User: Here are a bacterial enzyme, glucose 1-dehydrogenase, and a nanobody placed against it.
Target, glucose 1-dehydrogenase: MVLKDKVAVVTGASSGMGYVIAAEYAKEGAKVLAVARRAERLENLVKETEGYAGKVVAYAADLSNMDAAEKIIDEAVRQFGKVDILVNNAGIMDDFSPVGQFKNEMLDKIMKVNVNAPFYSSRRAIEAFEKQGSGGSIINIASVAGLYGGRGGAVYVASKHAIVGLTKNTAFHYRDKNIRCNAICPGGIETEVGAGEFMKNVNAEAAQEMYKGIGTMPRQGKSEEIASVALFLASDAASYISGQAIAVDGGWTSY
Starting nanobody: EVQLVESGGGLVQPGGSLRLSCAASGRTSNLLQVGWFRQAPGKGRELVASIVLILFNLYYPDSVEGRFTISRDNAKRMVYLQMNSLRAEDTAVYYCAARLLSDTKSSFRYWGQGTQVTVSS

The two are predicted to dock like this:
């Protein structure tokens, strides 16, 4: 049990990468607060993890709200007495629009969910880590769009670069307090679910430009392949890894 | 130039499952997005699932999220809608629809003829 007696908060846990990360952490002995907008969407996860060495507790929160983003940490402390691991996985894709065509309402929502929420949750987690005195680990699920410019629309790309920057800054300032902060930058992942209305009606001209880069993708990755990295980064095996933004994309963007 | 044909509709009891299929033919290499819409009597068409084929982004409205799953078999040029835990309010005609990469407008241009799904005890 790699995460025996650890307490983790995992956001965006109702499906995709967040679901698998929460399940794998519980399998490895962690007590997991699984966060999604609606608690009923977490029922399958809670049921699947019954009898695991750890456990999963569902918690509903709308992370576009600052108070909610902080309260997920407070809730983990209330439920489990501490917090050791924060996985910032909740996020939304834009409609692929370039900057000149980007609408204000979408800009605002993407920034709130992709940047502000993990900022607020991370700030509260750091406060808890420092008060506890036992260190901690923050794992940010960014994207290859946080490393390169052609894998999303203007604000999605900017938001993922911001999270990579936050990762590096947090790792640096807390490096002597046994607090690590790393980003995972996935490529195209099978069964990834985008949230919000922006995926209904994507910008076709922008998609056509982005399509030029898809041909070098070897395959879609699986959520389990991201969860394995998230497990490693949360574990003591990664004790000397901090401040990193790790592409997990099968070699898609290494050229 | 793209043609879409739905199949798999039928009568099912509440709590049951159905799998709808959408066979795409013609110039399918130009597809950007495939969606499943439904239209209940007296109501407008509602998008219930879509897949954007460039980065495989999925969309579901709250009313079906967790119960419906869209998937694709590229080799067979098929898009599927797996519908689980069906309810009476899911009763509708279900349509497969598509947008092309070459289409700069924001609407689905290609539609199948629809397949009836009826959920009743």
């Amino acid at each position: 049990m790699v995460l025996k007696d650890k307490v983790a908060v995992v956001t965006g846990a109702s499906s995709g990468m967040g679901y698998v990360i929460a399940a794998e952490y519980a399998k490895e002995g962690a007590k997991v607060l699984a966060v999604a907008r609606r608690a009923e969407r977490l029922e399958n996860l809670v049921k699947e993890t019954e009898g695991y060495a750890g456990k999963v507790v569902a918690y509903a929160a709308d992370l576009s709200n600052m108070d909610a983003a902080e309260k997920i940490i407070d809730e983990a402390v209330r439920q489990f007495g501490k917090v050791d691991i924060l996985v910032n996985n909740a996020g939304i894709m834009d409609d692929f629009s370039p900057v000149g065509q980007f609408k204000n309402e979408m800009l605002d929502k993407i920034m709130k969910v992709n940047v502000n929420a993990p900022f607020y949750s991370s700030r509260r987690a750091i406060e808890a880590f420092e008060k506890q005195g036992s260190g901690g680990s923050i794992i940010n699920i960014a994207s290859v769009a946080g490393l390169y410019g052609g894998r999303g629309g203007a604000v999605y790309v900017a938001s993922k670069h911001a999270i990579v920057g936050l990762t590096k800054n947090t790792a640096f300032h807390y490096r002597d307090k046994n607090i690590r902060c790393n980003a995972i930058c996935p490529g195209g992942i099978e069964t990834e679910v985008g949230a919000g209305e922006f995926m209904k009606n994507v910008n076709a001209e922008a998609a056509q430009e982005m399509y030029k880069g898809i041909g070098t993708m070897p395959r879609q990755g699986k959520s389990e392949e991201i969860a394995s990295v998230a497990l490693f980064l949360a574990s003591d095996a990664a004790s000397y890894i901090s401040g990193q933004a790790i592409a997990v994309d099968g070699g898609w963007t290494s050229y | 130039e793209v043609q879409l044909v739905e199949s798999g509709g039928g009568l099912v009891q509440p709590g049951g499952s159905l799998r709808l299929s959408c066979a795409a033919s013609g110039r399918t290499s130009n597809l950007l997005q495939v969606g499943w819409f439904r239209q209940a009597p007296g109501k407008g068409r509602e998008l219930v699932a879509s897949i954007v084929l460039i980065l495989f982004n999925l969309y579901y409205p709250d009313s079906v999220e967790g119960r419906f799953t869209i998937s694709r078999d590229n080799a067979k040029r098929m898009v599927y809608l797996q519908m689980n835990s069906l309810r009476a309010e899911d009763t509708a005609v279900y349509y497969c629809a598509a947008r092309l990469l070459s289409d700069t407008k924001s609407s689905f241009r290609y539609w199948g003829q629809g397949t009836q799904v009826t959920v009743s005890s």
Where does the nanobody sit, and how firm is the evidence?

Advisor: It covers a patch made of helices and loops. The target's M199, K200, A204, A207, M210, Y211 and I214 lie on helices, while F96, T191 to G196, N201, V202, M217, Q220 and W252 lie on loops. The patch is largely greasy, with exposed backbone and a few charges, including R38, R41, E192 and E197. All three CDRs take part, CDR2 most of all. Residues are numbered straight along each chain, not by an antibody scheme. Nobody has measured binding here: both the structures and the effects of mutations are a prediction model's output.

User: Start with CDR3. What does S107H do?

Advisor: In the starting design, the binder's S107 has no lasting contact with the target. The mutation is predicted to be neutral, so the current lead is still the starting design. H107 finds no partner either. Nearby, the binder's S106 loses its H-bond to the target's N201, apparently at little cost. The likely reason for the flat result is that position 107 lies off the interface.

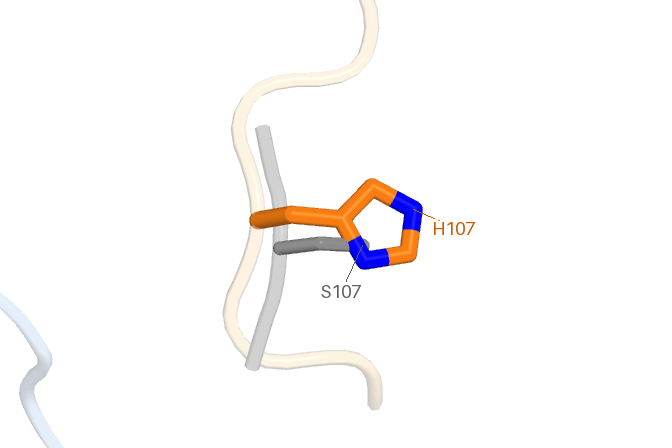
Close-up of S107H, with the old side chain in gray and the new one in orange; no target residue, which would be blue, is close enough to be drawn. Each close-up shows one of several predicted models, with close polar atoms joined by dashes; only those that persist from model to model count as bonds in the text.

User: Next is CDR2. How does L58M compare?

Advisor: The binder's L58 rests against T191 and V193 of the target. L58M ranks about level with the current lead, which stays unchanged. M58 only grazes the loop from T191 to G194, and the binder's Y60 lets go of V193. On the other side, the binder's E65 gains a salt bridge with the target's R41. Swapping one greasy side chain for another probably changes little here.

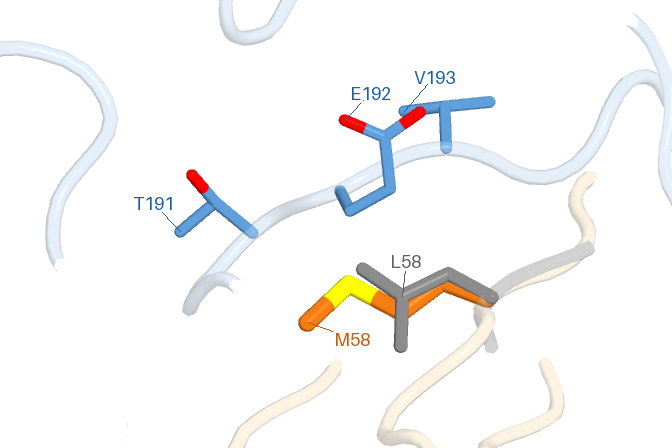
Close-up of L58M beside the target's T191, E192 and V193.

User: What if L32N in CDR1 is paired with F108M in CDR3?

Advisor: L32 nestles against the target's V202, A204 and A207, while F108 makes only light contact with K200. Together the mutations are predicted to bind far worse, and the current lead stays. The model no longer places the nanobody with any confidence, so there are no new contacts worth reading. A polar asparagine probably suits that greasy spot poorly, but the pair can't show how much of the harm comes from F108M.

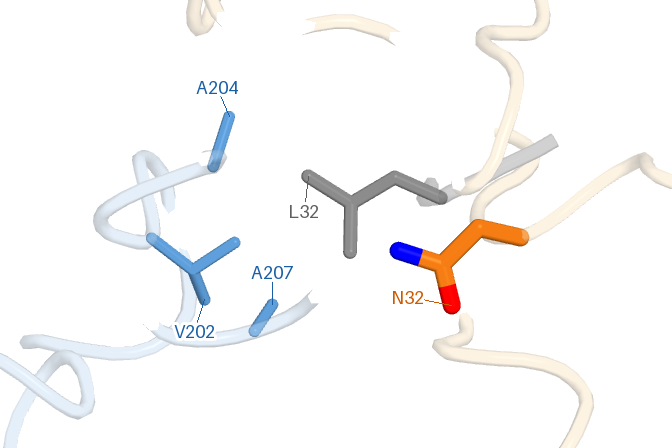
Close-up of L32N beside the target's V202, A204 and A207.

User: And F56V in CDR2 together with R99L in CDR3?

Advisor: F56 lies against the target's Q220. R99 does polar work: its side chain H-bonds to N201 and to the backbone of V202. This design ranks lower than the current lead, so it isn't carried forward. V56 still meets Q220 and adds E190, but L99 swaps the H-bonds for packing against A204. Leucine can't form such side-chain H-bonds, which may explain the drop, though F56V could contribute.

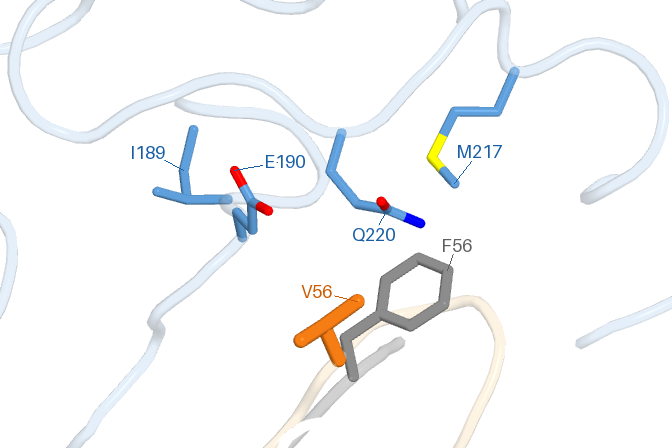
Close-up of F56V beside the target's I189, E190, M217 and Q220.

User: Position 58 again, this time L58K, along with S106G in CDR3?

Advisor: L58 has its packing against T191 and V193, and S106 its H-bond to N201. The double mutation is expected to enhance affinity and becomes the current lead. The side chain of K58 H-bonds to the backbone of T191 and lies along T191 and E192, while its own backbone pairs with that of A195. The binder's Y59 also reaches E197, and E65 forms a salt bridge with R41. G106 merely brushes N201. Lysine's positive charge near the target's acidic E192 is a plausible reason, though the two mutations weren't separated.

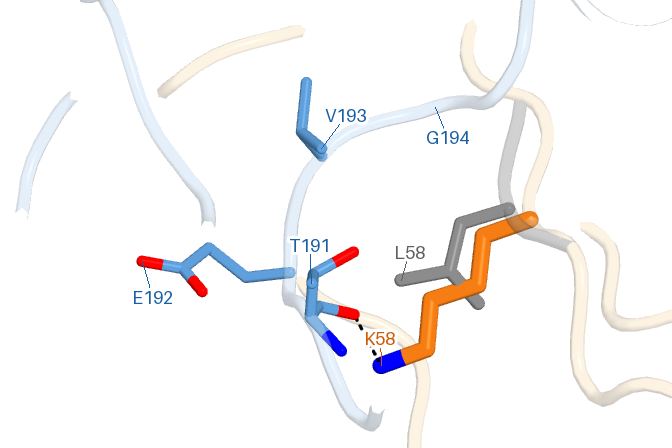
Close-up of L58K beside the target's T191, E192, V193 and G194.

User: From that lead, what about S29F in CDR1 with L55D in CDR2?

Advisor: S29 just grazes the target's Y211. L55 is more involved, sitting against M210, I214 and W252. The pair is predicted to bind worse, and the current lead holds. F29 gains no lasting contact, and D55 has only faint ones with F96, M210 and I214. The binder's I54 also loses its packing on F96 and A207. A negatively charged side chain is probably a poor match for such greasy surroundings, but S29F may share the blame.

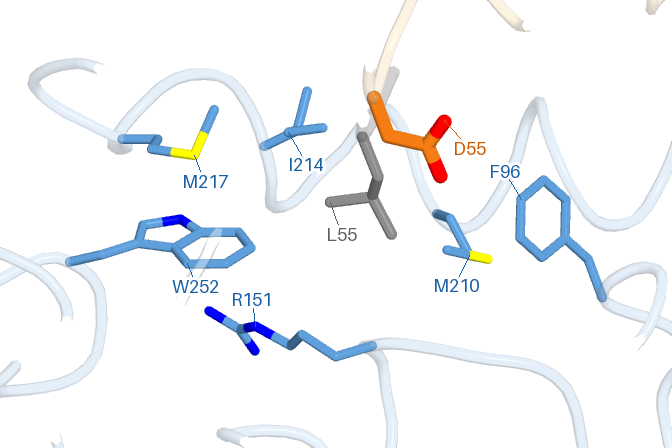
Close-up of L55D beside the target's F96, R151, M210, I214, M217 and W252.

User: How about Y59T in CDR2 plus L101P in CDR3?

Advisor: In the lead, Y59 spreads over the target's E197, M199 and K200, and L101 leans on Y211. Changing both is expected to reduce affinity greatly, so the lead is kept. The predicted placement is too uncertain to yield trustworthy contacts. Threonine is much smaller than tyrosine and has no ring, so lost coverage is a fair guess, but proline at 101 could be just as damaging.

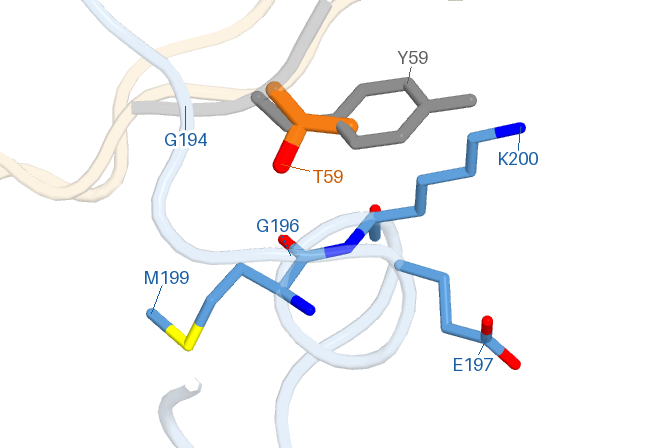
Close-up of Y59T beside the target's G194, G196, E197, M199 and K200.

User: Would a larger, greasy replacement do at that position: Y59L, with S29N in CDR1?

Advisor: The starting contacts are the same: Y59 on E197, M199 and K200, and S29 lightly on Y211. This design also ranks far lower than the current lead, which stands. L59 keeps only K200, while N29 touches Y211 as faintly as serine did. Elsewhere the binder's L55 loses W252, and R99 loses its H-bond to N201. Leucine lacks tyrosine's aromatic ring and hydroxyl, which probably matters, although S29N came along too.

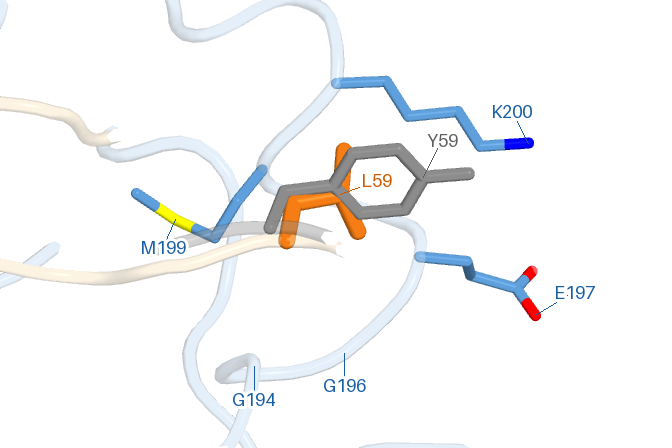
Close-up of Y59L beside the target's G194, G196, E197, M199 and K200.

User: Two CDR2 mutations next: L55M and N57Q?

Advisor: L55 sits against M210, I214 and W252, and N57 against A195 and M199. The combination is predicted to be neutral; the current lead doesn't change. M55 holds on to W252 alone, while Q57 keeps both of N57's neighbours. Each replacement resembles the original in character, which may be why the result is flat. A small gain and a small loss could also be cancelling out.

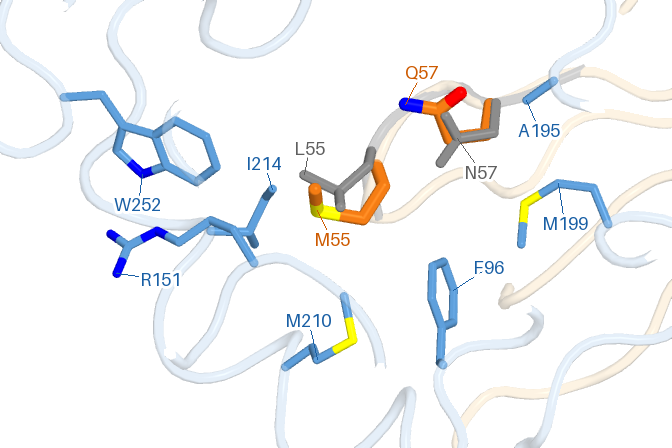
Close-up of L55M and N57Q beside the target's F96, R151, A195, M199, M210, I214 and W252.

User: What happens in CDR3 with R99V and L101H?

Advisor: R99 provides the H-bonds to N201 and to the backbone of V202, and L101 packs against Y211. The double mutation is predicted to be strongly deleterious, and the lead remains. V99 makes no lasting contact, whereas H101 still rests on Y211. Losing the arginine's H-bonds is the likelier explanation, since valine can't replace them, but L101H isn't cleared.

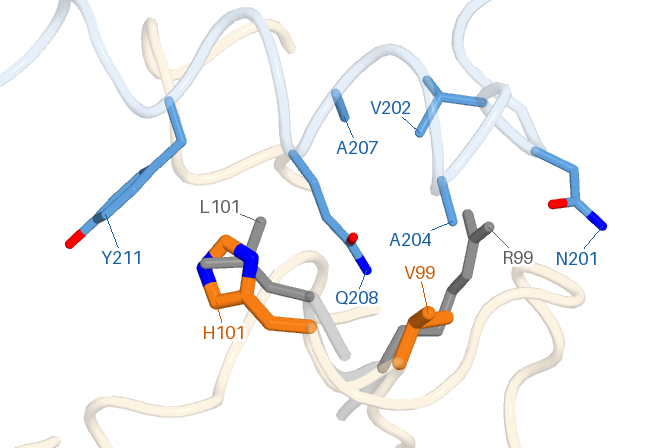
Close-up of R99V and L101H beside the target's N201, V202, A204, A207, Q208 and Y211.

User: Then N57D in CDR2 with T104Y in CDR3?

Advisor: N57 touches the target's A195 and M199, and T104 touches E205. Together these mutations are expected to reduce affinity, so the current lead stays in place. D57 keeps the same neighbours as N57, while Y104 leaves E205 and only skims A204. The contacts don't settle the cause. A negative charge at 57, beside greasy residues, may be unwelcome, but T104Y is an equally open suspect.

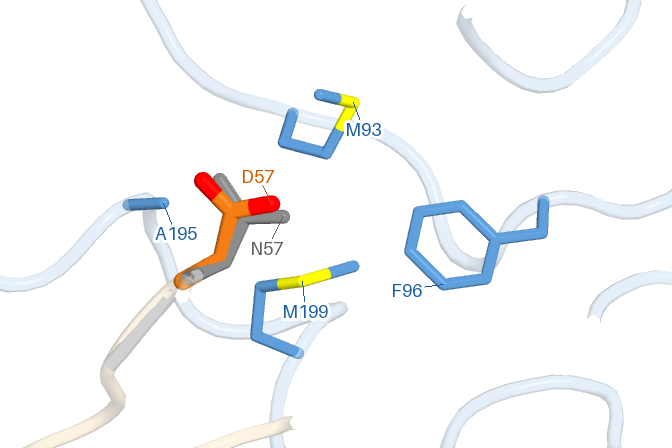
Close-up of N57D beside the target's M93, F96, A195 and M199.

User: What about S102E on its own, also in CDR3?

Advisor: S102 has just a light touch on the target's Q208. S102E ranks lower than the current lead and is dropped. E102 makes no lasting contact, and the binder's T104 lets go of E205. The longer, charged side chain seems to find no partner that would repay its presence.

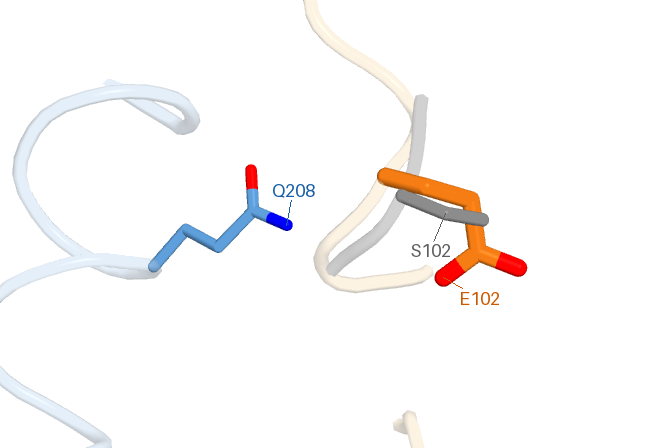
Close-up of S102E beside the target's Q208.

User: Back to position 57, now with N57L alone?

Advisor: N57 still has A195 and M199 as neighbours. N57L is predicted to be beneficial, and it is now the current lead. L57 keeps both residues and extends to M93 and F96. The binder's L55 also meets M217, and L101 gains a backbone H-bond to Q208, though I54 gives up F96 and M210. A greasy side chain among mostly greasy target residues is the likely reason, and here no second mutation clouds the credit.

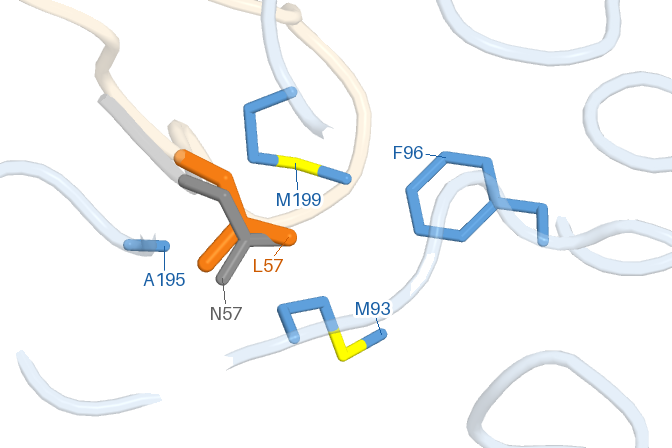
Close-up of N57L beside the target's M93, F96, A195 and M199.

User: On top of that, N30G in CDR1 and S50N in CDR2?

Advisor: N30 has no lasting contact with the target, and S50 only skims M199. The pair ranks higher than the lead and replaces it. The side chain of N50 H-bonds to the backbone of M199, taking over as the binder's Q33 gives up its own H-bond there. I54 recovers F96 and M210. G30 still touches nothing. Asparagine's longer polar side chain plausibly helps, but N30G was never tested apart from it.

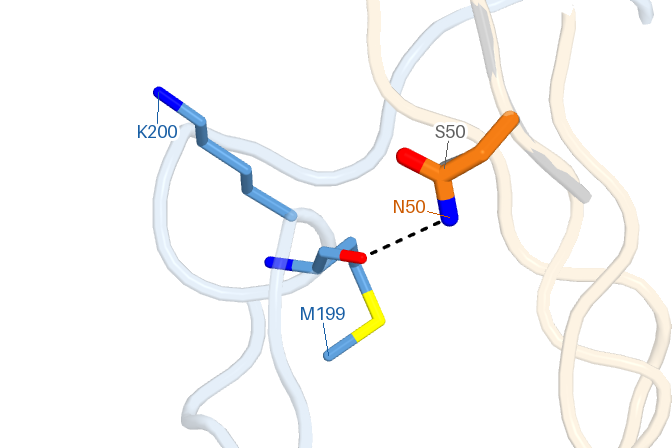
Close-up of S50N beside the target's M199 and K200.

User: Can position 55 take another greasy residue, as in L55I with T104I?

Advisor: L55 now lies against I214, M217 and W252, and T104 only brushes A204. The design is predicted to bind worse, so the lead is retained. I55 keeps I214 and meets F96, but loses M217 and W252; I104 brushes A204 just as T104 did. Isoleucine is as greasy as leucine but shaped differently, so fit may be the issue, with T104I a possible contributor.

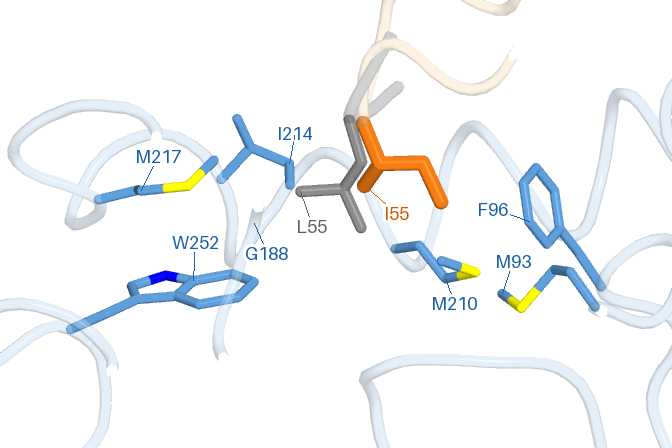
Close-up of L55I beside the target's M93, F96, G188, M210, I214, M217 and W252.

User: And an aromatic there, L55F, combined with L32I in CDR1?

Advisor: L55 has the contacts just described, and L32 packs against V202 and A204. Making both changes is expected to reduce affinity; the current lead survives. F55 keeps all of L55's neighbours and even adds a backbone H-bond to Q220. I32, however, keeps only A204, and the binder's L101 loses its contacts with Q208 and Y211. Phenylalanine's extra bulk may disturb the fit, but the pair leaves that unproven.

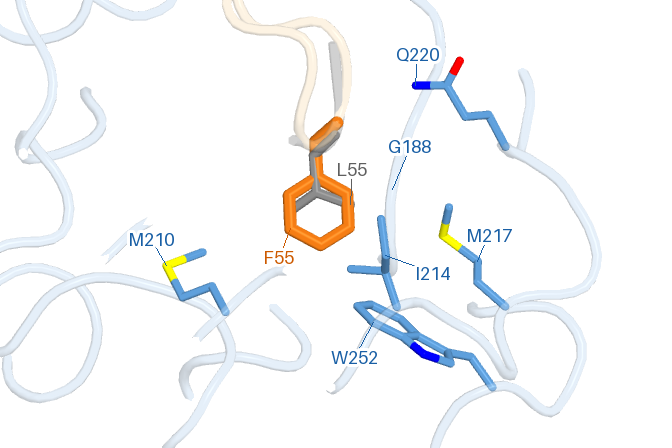
Close-up of L55F beside the target's G188, M210, I214, M217, Q220 and W252.

User: What does F56L do by itself?

Advisor: F56 rests on the target's Q220. F56L ranks level with the current lead, so nothing is carried forward. L56 rests on Q220 as well. An aromatic ring is apparently not essential here, where a greasy side chain of moderate size serves about equally well.

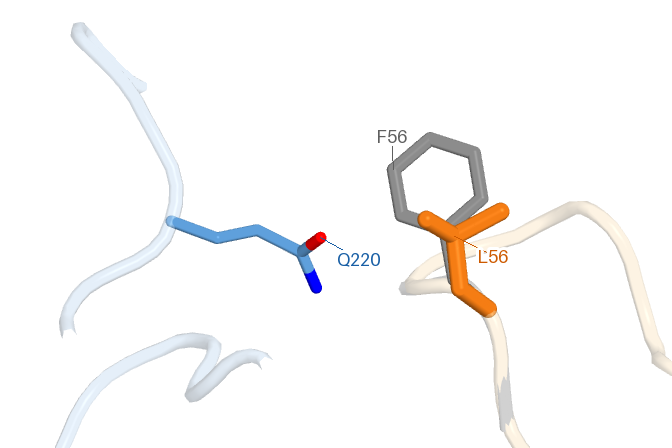
Close-up of F56L beside the target's Q220.

User: Which design comes out on top, then?

Advisor: It is the lead carrying L58K, S106G, N57L, N30G and S50N. It is predicted to bind far better than the starting nanobody, and the model is confident in its placement.
Final nanobody: EVQLVESGGGLVQPGGSLRLSCAASGRTSGLLQVGWFRQAPGKGRELVANIVLILFLKYYPDSVEGRFTISRDNAKRMVYLQMNSLRAEDTAVYYCAARLLSDTKGSFRYWGQGTQVTVSS

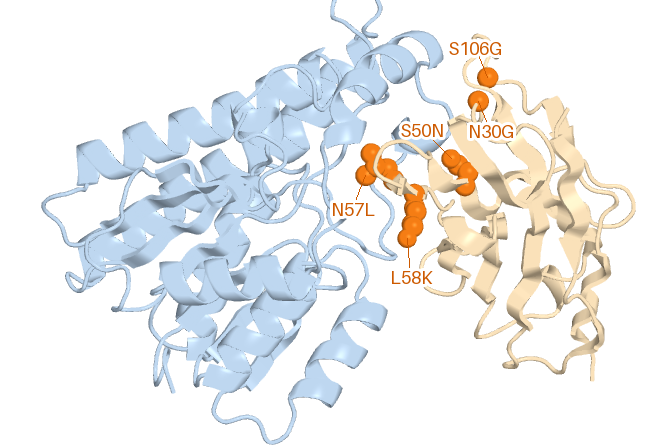
The whole final complex, with the target in pale blue, the binder in pale orange and the side chains that differ from the start as orange spheres.

User: So what does this target want from a binder?

Advisor: The predictions favor a greasy core with polar contacts around it. In CDR2, leucine at 57 has the clearest support, meeting the target's M93, F96, A195 and M199. Leucine also looks best at 55, near I214, M217 and W252: aspartate, isoleucine and phenylalanine all came in weaker designs, though each had a companion mutation, while methionine came in a neutral pair. Leucine at 32 is likewise worth keeping, with the same caution about pairs.

Around that core, the favored side chains are polar or aromatic. Lysine at 58 suits the backbone of T191 and acidic E192, and asparagine at 50 suits the backbone of M199, though both arrived in pairs. Keep tyrosine at 59 over E197, M199 and K200, and arginine at 99 for N201 and the backbone of V202; every design that replaced either ranked lower, always with a second mutation present.

Avoid glutamate at 102, and be wary of acidic residues at 55 and 57. Leave leucine at 101, since proline and histidine both appeared in much weaker pairs. Positions 56 and 107 look more forgiving, having each accepted a single mutation without a predicted change.